A lone arginine stands among the aspartates and glutamates of a helical stretch in the target, a YolD-like family protein from Paenibacillus. The binding site covers that stretch and a neighbouring hydrophobic patch.

The target sequence is: MYAVPKPTKTKKDSRPSRDDFELQELAEQLDEARESRTQLSFTIWRKPNTVKGIVTKMDPGTQRVHIQTSYEGILKVPFLDILRAEHFE

The starting antibody Fv is: VH: QVQLQQSGPRLVRPSQTLSLTCAISGDSITRRSRAWSWIRQSPSRGLEWLGRTYYRSSWSNDYAVSVKSRITVNPDTSRNQFTLQLNSVTPEDTALYYCARGMYIVGLDAFQYWGQGTLVTVSS VL: QSALTQPASVSGSPGQSITISCTGTSSDIGDNNDLTWYQQHPDKAPKVLLYYVTQRFSGVSSRFSGSKSGNTASLTISGLQAEDQADYHCSSYAGNGSIVFGGGTKLTVL

Computed backbone of the complex, before any changes:
Amino acid sequence: MYAVPKPTKTKKDSRPSRDDFELQELAEQLDEARESRTQLSFTIWRKPNTVKGIVTKMDPGTQRVHIQTSYEGILKVPFLDILRAEHFE
Amino acid sequence: QVQLQQSGPRLVRPSQTLSLTCAISGDSITRRSRAWSWIRQSPSRGLEWLGRTYYRSSWSNDYAVSVKSRITVNPDTSRNQFTLQLNSVTPEDTALYYCARGMYIVGLDAFQYWGQGTLVTVSS
Amino acid sequence: QSALTQPASVSGSPGQSITISCTGTSSDIGDNNDLTWYQQHPDKAPKVLLYYVTQRFSGVSSRFSGSKSGNTASLTISGLQAEDQADYHCSSYAGNGSIVFGGGTKLTVL
């Protein structure tokens, strides 16, 4: 998988930049995981801890990805805030 | 490089069916998170999205309300192509027709790749 | 209505900045971040400049930037160049799954 660029420290809460090819690859990965019901570990902008869960929906009307977690219920996360999604080691 | 190559007749009589084909190279029509659209452009209407086909668990279509009673967009996975059929055309369907690939997921329907365009005239 | 409204034409001189507006409803623009800008030169297909209001497509100059305030999205072109003379279109993902386009803006570089 093509790696997401490392977040750079910038002034005040800038979301790390990713190009359209990187975002397209992320979207493909998440949709594959949704279909296969694969649990992933998500790095989310402005969350200090990774989130573990299964993608249940990718909603074009709201531009949010729905992640079913065992401990916080369903999270609805803006797609652009998902910096990375990884399989467990 | 992704390329979309269009083919089909440029003159269609009123009441007939307009049929166009878009052949895909450098990508696969079955690759997820893609949407394959038809868009037309005319001086009076500007750009007008007509419909799309996409695969999510199964093949699906979305069509613009203005044409949904007359339009079909079909994938052809064996030839890596998709088609437009627009039934019962009138002179108001005269336009430059494009096929395009969008990233159909979470609102990334930006049409990054376009075919070369086919000017279709509907005239007696 | 879901139609997006753009000025019919704008003009500017080389080196200046210009802004093209795209106005719609709250469902099309105000509460919706799926907004795309295209550049179209004569006899060519549109090319994506920006998506998600502000995100530049690969290879698009940083002279192109986008913003949104209320129900109006804006495309700004800084350091205007002759090759920027083209038609510019906005589009939005409507709530029913349709894509709606603005009427287009012809930019003339004087």

Numbering is sequential along each chain. All structures and binding outcomes here are computed, not measured. Each step mutates the template, meaning the best design so far.

Q: What would you expect heavy-chain R32Q+V106Y to do to binding, if anything?

A: Probably weaken it greatly. Heavy-chain R32, in CDR-H1, forms salt bridges with target D31 and E35, while V106, in CDR-H3, rests against target M58, Q63 and F79. Glutamine lacks the charge and tyrosine may be too bulky, but the variant cannot be placed reliably, and neither mutation can be blamed alone.

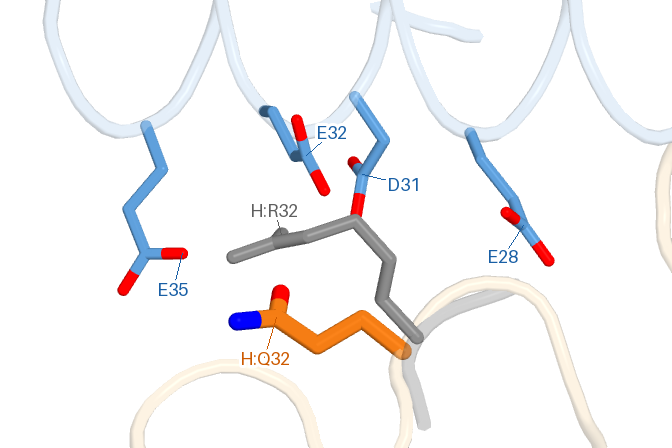
Heavy-chain R32Q is overlaid on the template's pose, with the old side chain gray, the new one orange, and target E28, D31, E32 and E35 blue. These views use one predicted model apiece and draw its polar contacts as dashes; some don't hold up in repeat predictions, and the text doesn't count them.

Q: Does light-chain I99T reduce binding to the target?

A: No, predicted binding increases, and this becomes the template. Neither isoleucine nor the smaller, polar threonine keeps a steady target contact from this CDR-L3 position. Elsewhere, heavy-chain M103 leaves target Q24, and heavy-chain Q112 loses its hydrogen bond to target D20. The contacts do not explain the gain.

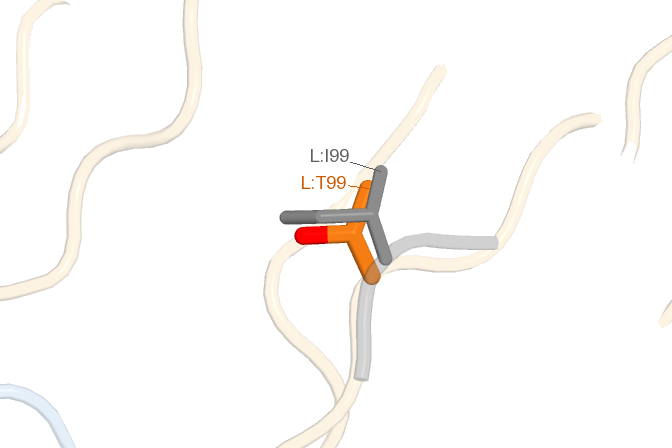
Light-chain I99T is shown with no target residue close enough to draw.

Q: Does heavy-chain R32G help or hurt?

A: It hurts badly, by prediction. Glycine only grazes target D31, giving up both salt bridges and the packing against target E32. New contacts from heavy-chain R101 and M103 to target Q24 do not compensate, suggesting that this acidic cluster needs a positive partner.

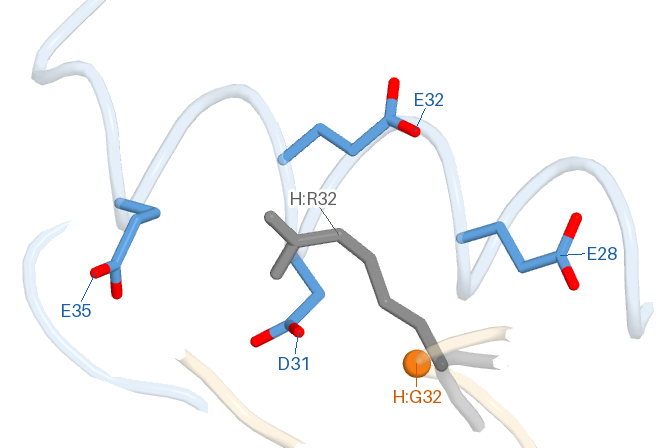
Heavy-chain R32G is shown with target E28, D31, E32 and E35.

Q: If I introduce heavy-chain R32Y, does binding go down?

A: Yes, predicted binding drops sharply, and no dependable pose emerges. Tyrosine offers bulk and a hydroxyl but cannot form salt bridges with target D31 and E35, so size alone seems insufficient.

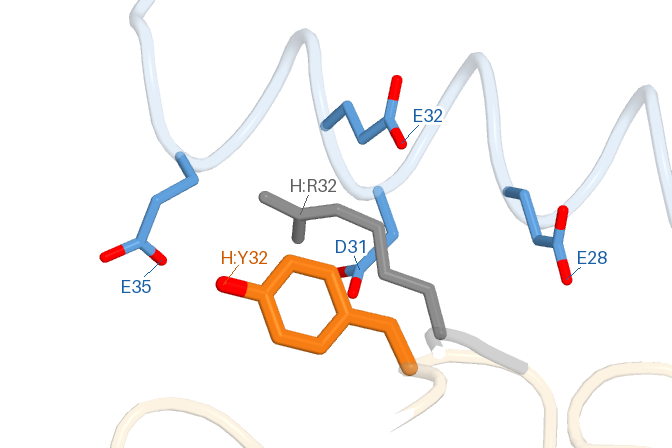
Heavy-chain R32Y appears beside target E28, D31, E32 and E35.

Q: How would you expect heavy-chain R32E to affect binding?

A: Probably weaken it severely. The variant's placement is uncertain. Glutamate might suit the nearby target R34, but repulsion from target D31, E32 and E35 likely dominates.

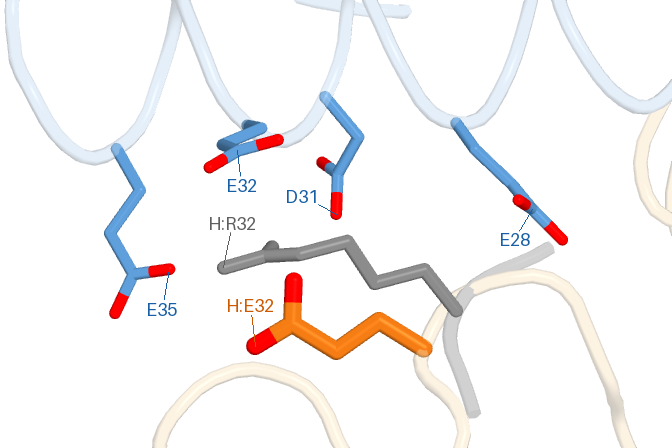
Heavy-chain R32E is overlaid on the template's pose near target E28, D31, E32 and E35.

Q: Does heavy-chain R34P+R56Y reduce binding?

A: Yes, predicted binding falls steeply, with no settled pose. The mutations remove salt bridges from heavy-chain R34 to target E28 and from heavy-chain R56, in CDR-H2, to target D31. Proline may also distort CDR-H1, but these effects cannot be separated.

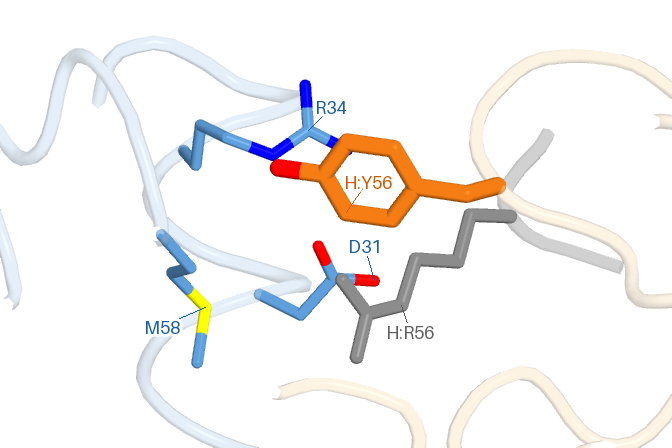
Heavy-chain R56Y is overlaid on the template's pose near target D31, R34 and M58.

Q: Does heavy-chain M103K + light-chain Q55A help or hurt?

A: It is predicted to hurt greatly. In the template, the CDR-H3 methionine lies against target D20, and the CDR-L2 glutamine skims target R15 and L80. Lysine looks a natural partner for aspartate, yet no trustworthy complex results, and the cause is unclear.

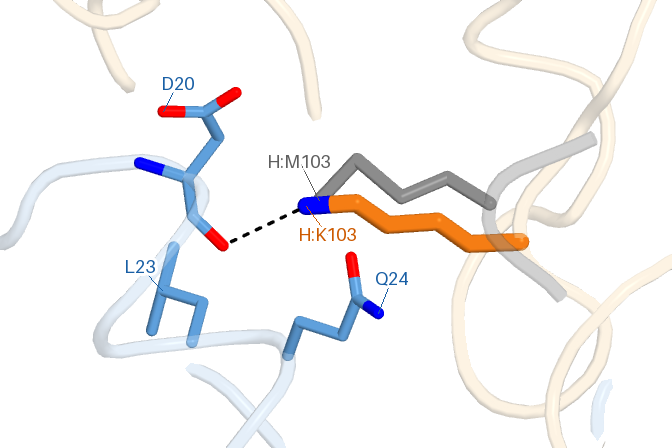
Heavy-chain M103K is shown with target D20, L23 and Q24.

Q: If I introduce heavy-chain S33N+I105L, does binding go down?

A: Yes, modelled binding drops a long way, and the pose is unresolved. The CDR-H1 serine makes hydrogen bonds to target Q24 and the backbone of target E28. The CDR-H3 isoleucine fits against target L23, A27 and F79. Both replacements keep similar chemistry, so shape may matter at either site.

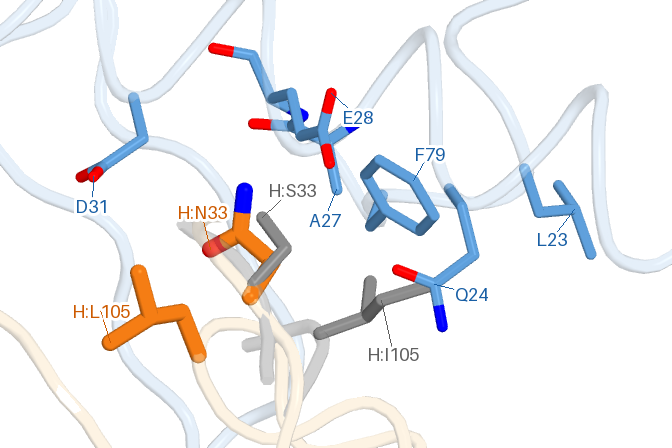
Heavy-chain S33N+I105L is shown with target L23, Q24, A27, E28, D31 and F79.

Q: What should light-chain Y52R+F57Y do to binding, if anything?

A: Probably weaken it greatly. In CDR-L2, Y52 covers target Q63 and L80, and F57 lies against target D20. Arginine sacrifices an aromatic face, and the added hydroxyl may be awkward to bury, though there is no reliable pose to check either idea.

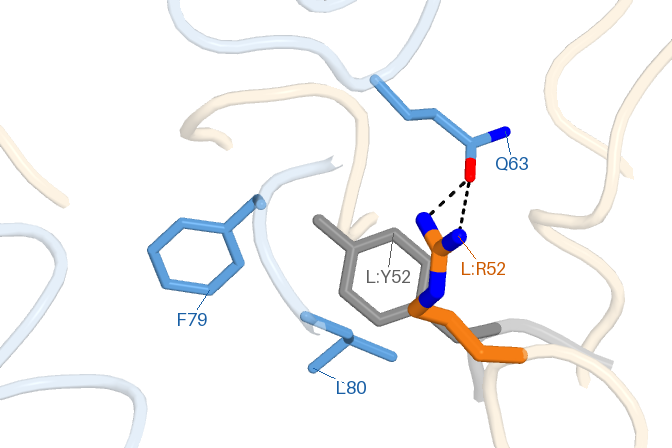
Light-chain Y52R appears beside target Q63, F79 and L80.

Q: Does heavy-chain S33F+G107W reduce binding?

A: Yes, the predicted loss is large, and the Fv finds no clear placement. Phenylalanine removes the hydroxyl that bonds to the backbone of target E28. Tryptophan replaces a CDR-H3 glycine that just brushes target P60. Either ring could crowd the interface.

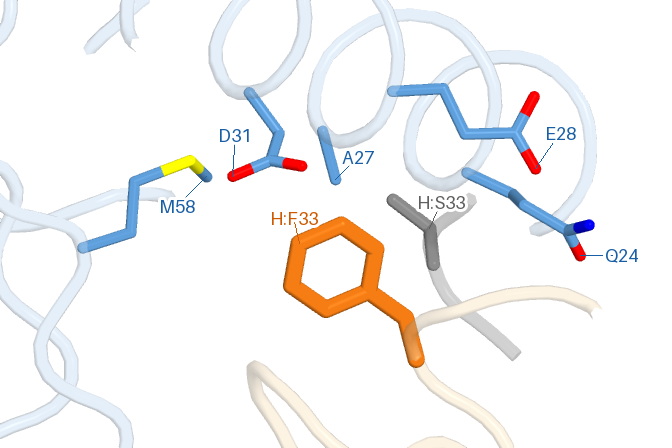
Heavy-chain S33F is shown with target Q24, A27, E28, D31 and M58.

Q: Does heavy-chain V106L + light-chain N33V help or hurt?

A: Neither, by prediction, so the template stays. Leucine keeps valine's contacts with target M58, Q63 and F79 and also reaches target D59 and R64. The new CDR-L1 valine presses on target Q63, which asparagine hardly meets. More contact need not mean a better design.

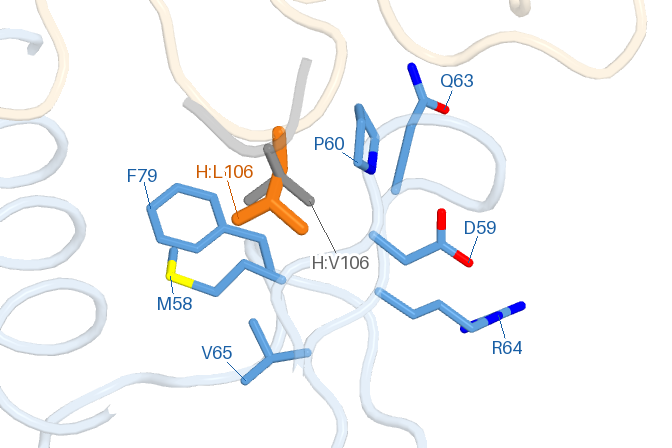
Heavy-chain V106L is shown with target residues including M58, D59, Q63, R64 and F79.

Q: If I introduce heavy-chain R32Y + light-chain F57Y, does binding go down?

A: Yes, predicted binding plunges, leaving the pose uncertain. The salt bridges to target D31 and E35 are removed again. Heavy-chain R32Y does comparable harm alone, so this says little about the light-chain hydroxyl near target D20.

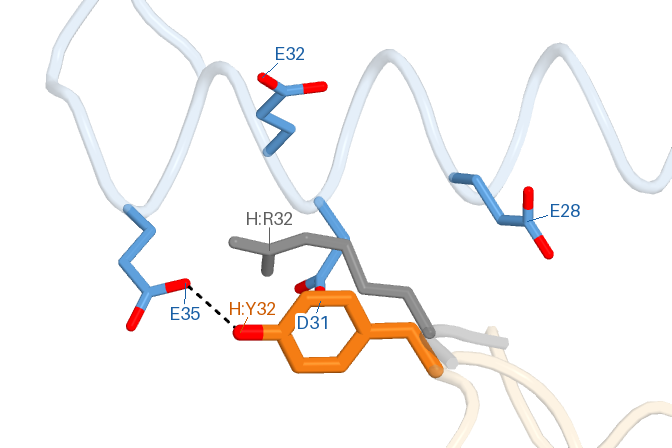
Heavy-chain R32Y is shown with target E28, D31, E32 and E35.

Q: What would you expect light-chain N32S to do to binding?

A: Probably nothing much, and the template is unchanged. The shorter CDR-L1 serine loses asparagine's hydrogen bond to target Q63. Light-chain Y52 also leaves that residue, while heavy-chain M103 regains target Q24. The bond appears dispensable, or its loss is offset.

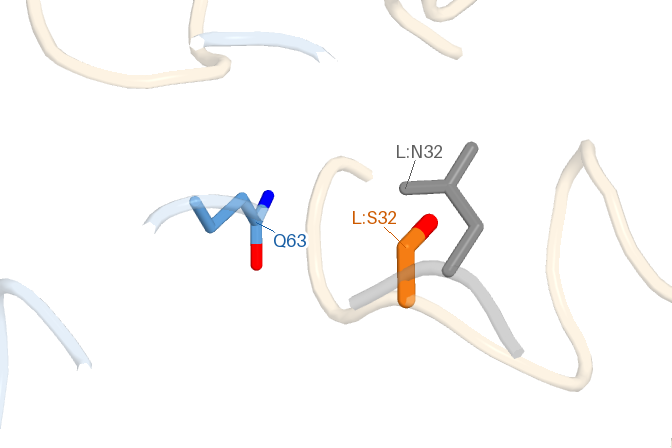
Light-chain N32S appears beside target Q63.

Q: Does heavy-chain M103P + light-chain N33D reduce binding?

A: Yes, computed binding is far weaker, with no convincing pose. Proline replaces the side chain resting on target D20 and constrains CDR-H3. Aspartate adds negative charge where asparagine grazes target Q63. Either could be responsible.

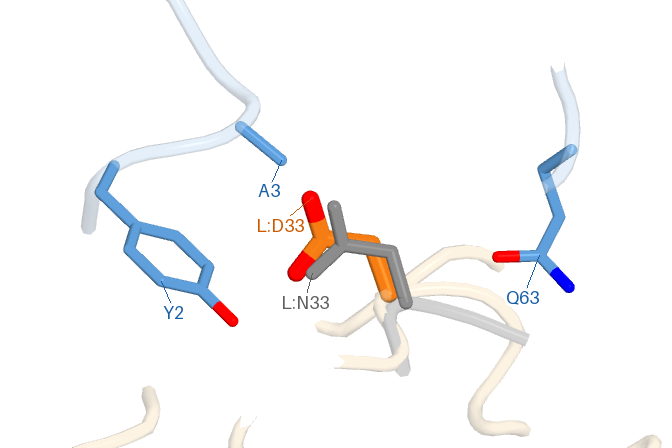
Light-chain N33D is overlaid on the template's pose near target Y2, A3 and Q63.

Q: Does heavy-chain R56G + light-chain S58D help or hurt?

A: It hurts severely in the prediction. Glycine loses the salt bridge to target D31. In CDR-L2, serine's backbone and side-chain hydrogen bonds to target D20 give way to an aspartate against target D19, where like charges probably repel. New hydrogen bonds from heavy-chain R34 and Q112 to target Q24 and D20, respectively, do not rescue it.

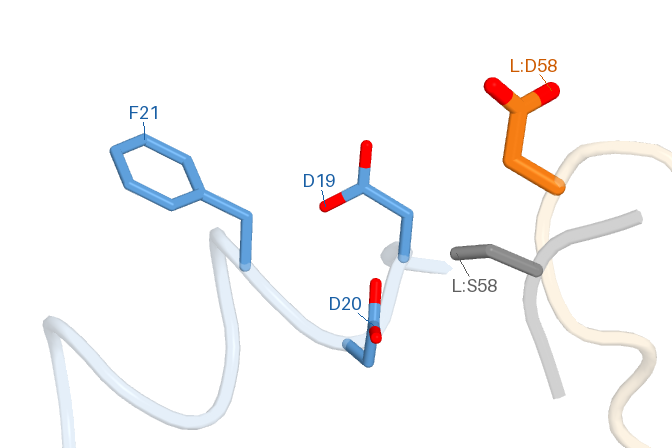
Light-chain S58D is shown with target D19, D20 and F21.

Q: If I introduce heavy-chain S33N+R56N, does binding go down?

A: Yes, it is predicted to drop. Heavy-chain N33 keeps its backbone bond to target Q24 and touches target A27 and E28, but loses serine's hydrogen bond to the latter. Heavy-chain N56 scarcely reaches target D31 and R34. Trading polar bonds for looser contact may explain the decline.

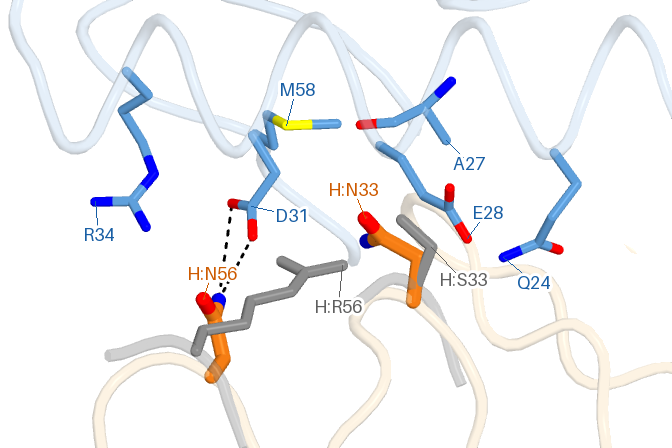
Heavy-chain S33N+R56N is shown with target Q24, A27, E28, D31, R34 and M58.

Q: How would you expect heavy-chain S57G+Y104G to affect binding?

A: Probably strengthen it, and both mutations enter the template. The CDR-H2 serine's hydrogen bond to target E35 is lost, while heavy-chain position 104 has no lasting target contact before or after. Heavy-chain R56 trades its salt bridge with target D31 for a backbone hydrogen bond to target R34, and heavy-chain M103 gains one to target Q24. The glycines may let the loops settle differently, though neither is tested alone.

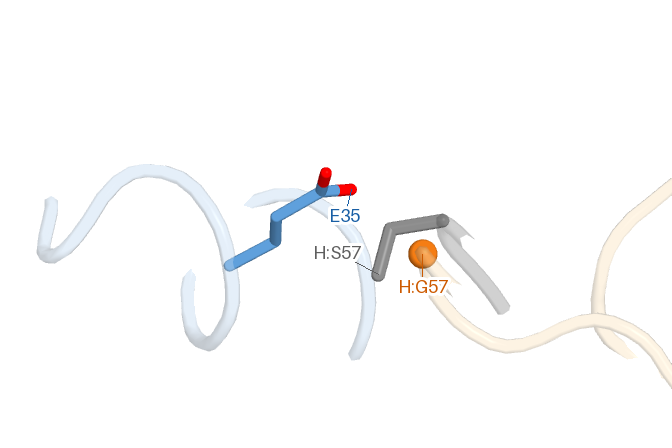
Heavy-chain S57G appears beside target E35.

Q: Does heavy-chain R56S + light-chain D34G reduce binding?

A: No, predicted binding increases, and both are kept. Where arginine leans on target D31, serine hydrogen-bonds to target D31 and R34, retaining the backbone bond and removing a positive charge near the target's arginine. The CDR-L1 glycine largely gives up aspartate's contact with target Q63, perhaps making room for the new backbone bond from heavy-chain G107 to that residue. Heavy-chain S33 loses its contacts with target Q24 and E28, while heavy-chain R34 gains a hydrogen bond to target Q24. Credit belongs to the pair.

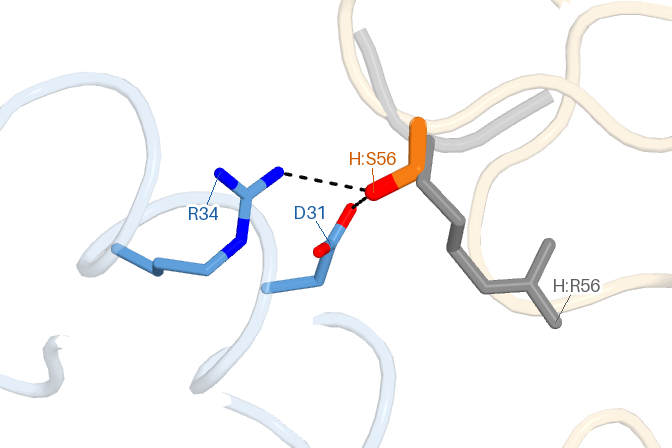
Heavy-chain R56S is shown with target D31 and R34.

The best design carries heavy-chain R56S+S57G+Y104G and light-chain D34G+I99T. It has a confidently modelled interface and is predicted to bind far better than the start.

Its sequence is: VH: QVQLQQSGPRLVRPSQTLSLTCAISGDSITRRSRAWSWIRQSPSRGLEWLGRTYYSGSWSNDYAVSVKSRITVNPDTSRNQFTLQLNSVTPEDTALYYCARGMGIVGLDAFQYWGQGTLVTVSS VL: QSALTQPASVSGSPGQSITISCTGTSSDIGDNNGLTWYQQHPDKAPKVLLYYVTQRFSGVSSRFSGSKSGNTASLTISGLQAEDQADYHCSSYAGNGSTVFGGGTKLTVL

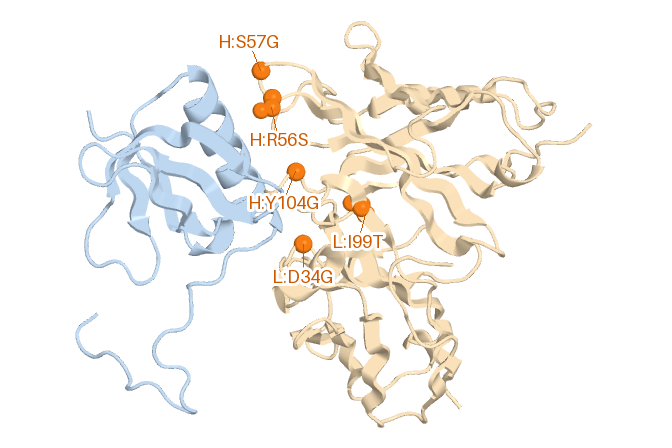
The final complex shows the target pale blue, the binder pale orange and the changed side chains as orange spheres.

The predictions favor arginine at heavy-chain 32, bridging target D31 and E35, with heavy-chain R31 and R34 meeting target E28 and Q24. Beside target R34, they favor a small hydrogen-bonding serine at heavy-chain 56, at least with its accompanying mutations. Aliphatic heavy-chain I105 and V106 cover target L23, M58 and F79, and leucine appears tolerated at 106. Light-chain aromatics Y51, Y52, F57 and Y93 pack around target D20, L23, P60 and L80, while light-chain S58 and heavy-chain M103 also hold target D20. Backbone groups supply the hydrogen bonds to target Q63.

The predictions most clearly disfavor replacing heavy-chain R32. On the weaker evidence of paired mutations, they also disfavor proline at heavy-chain 34 or 103, large rings at heavy-chain 33, 106 or 107, and an acid facing target D19 and D20.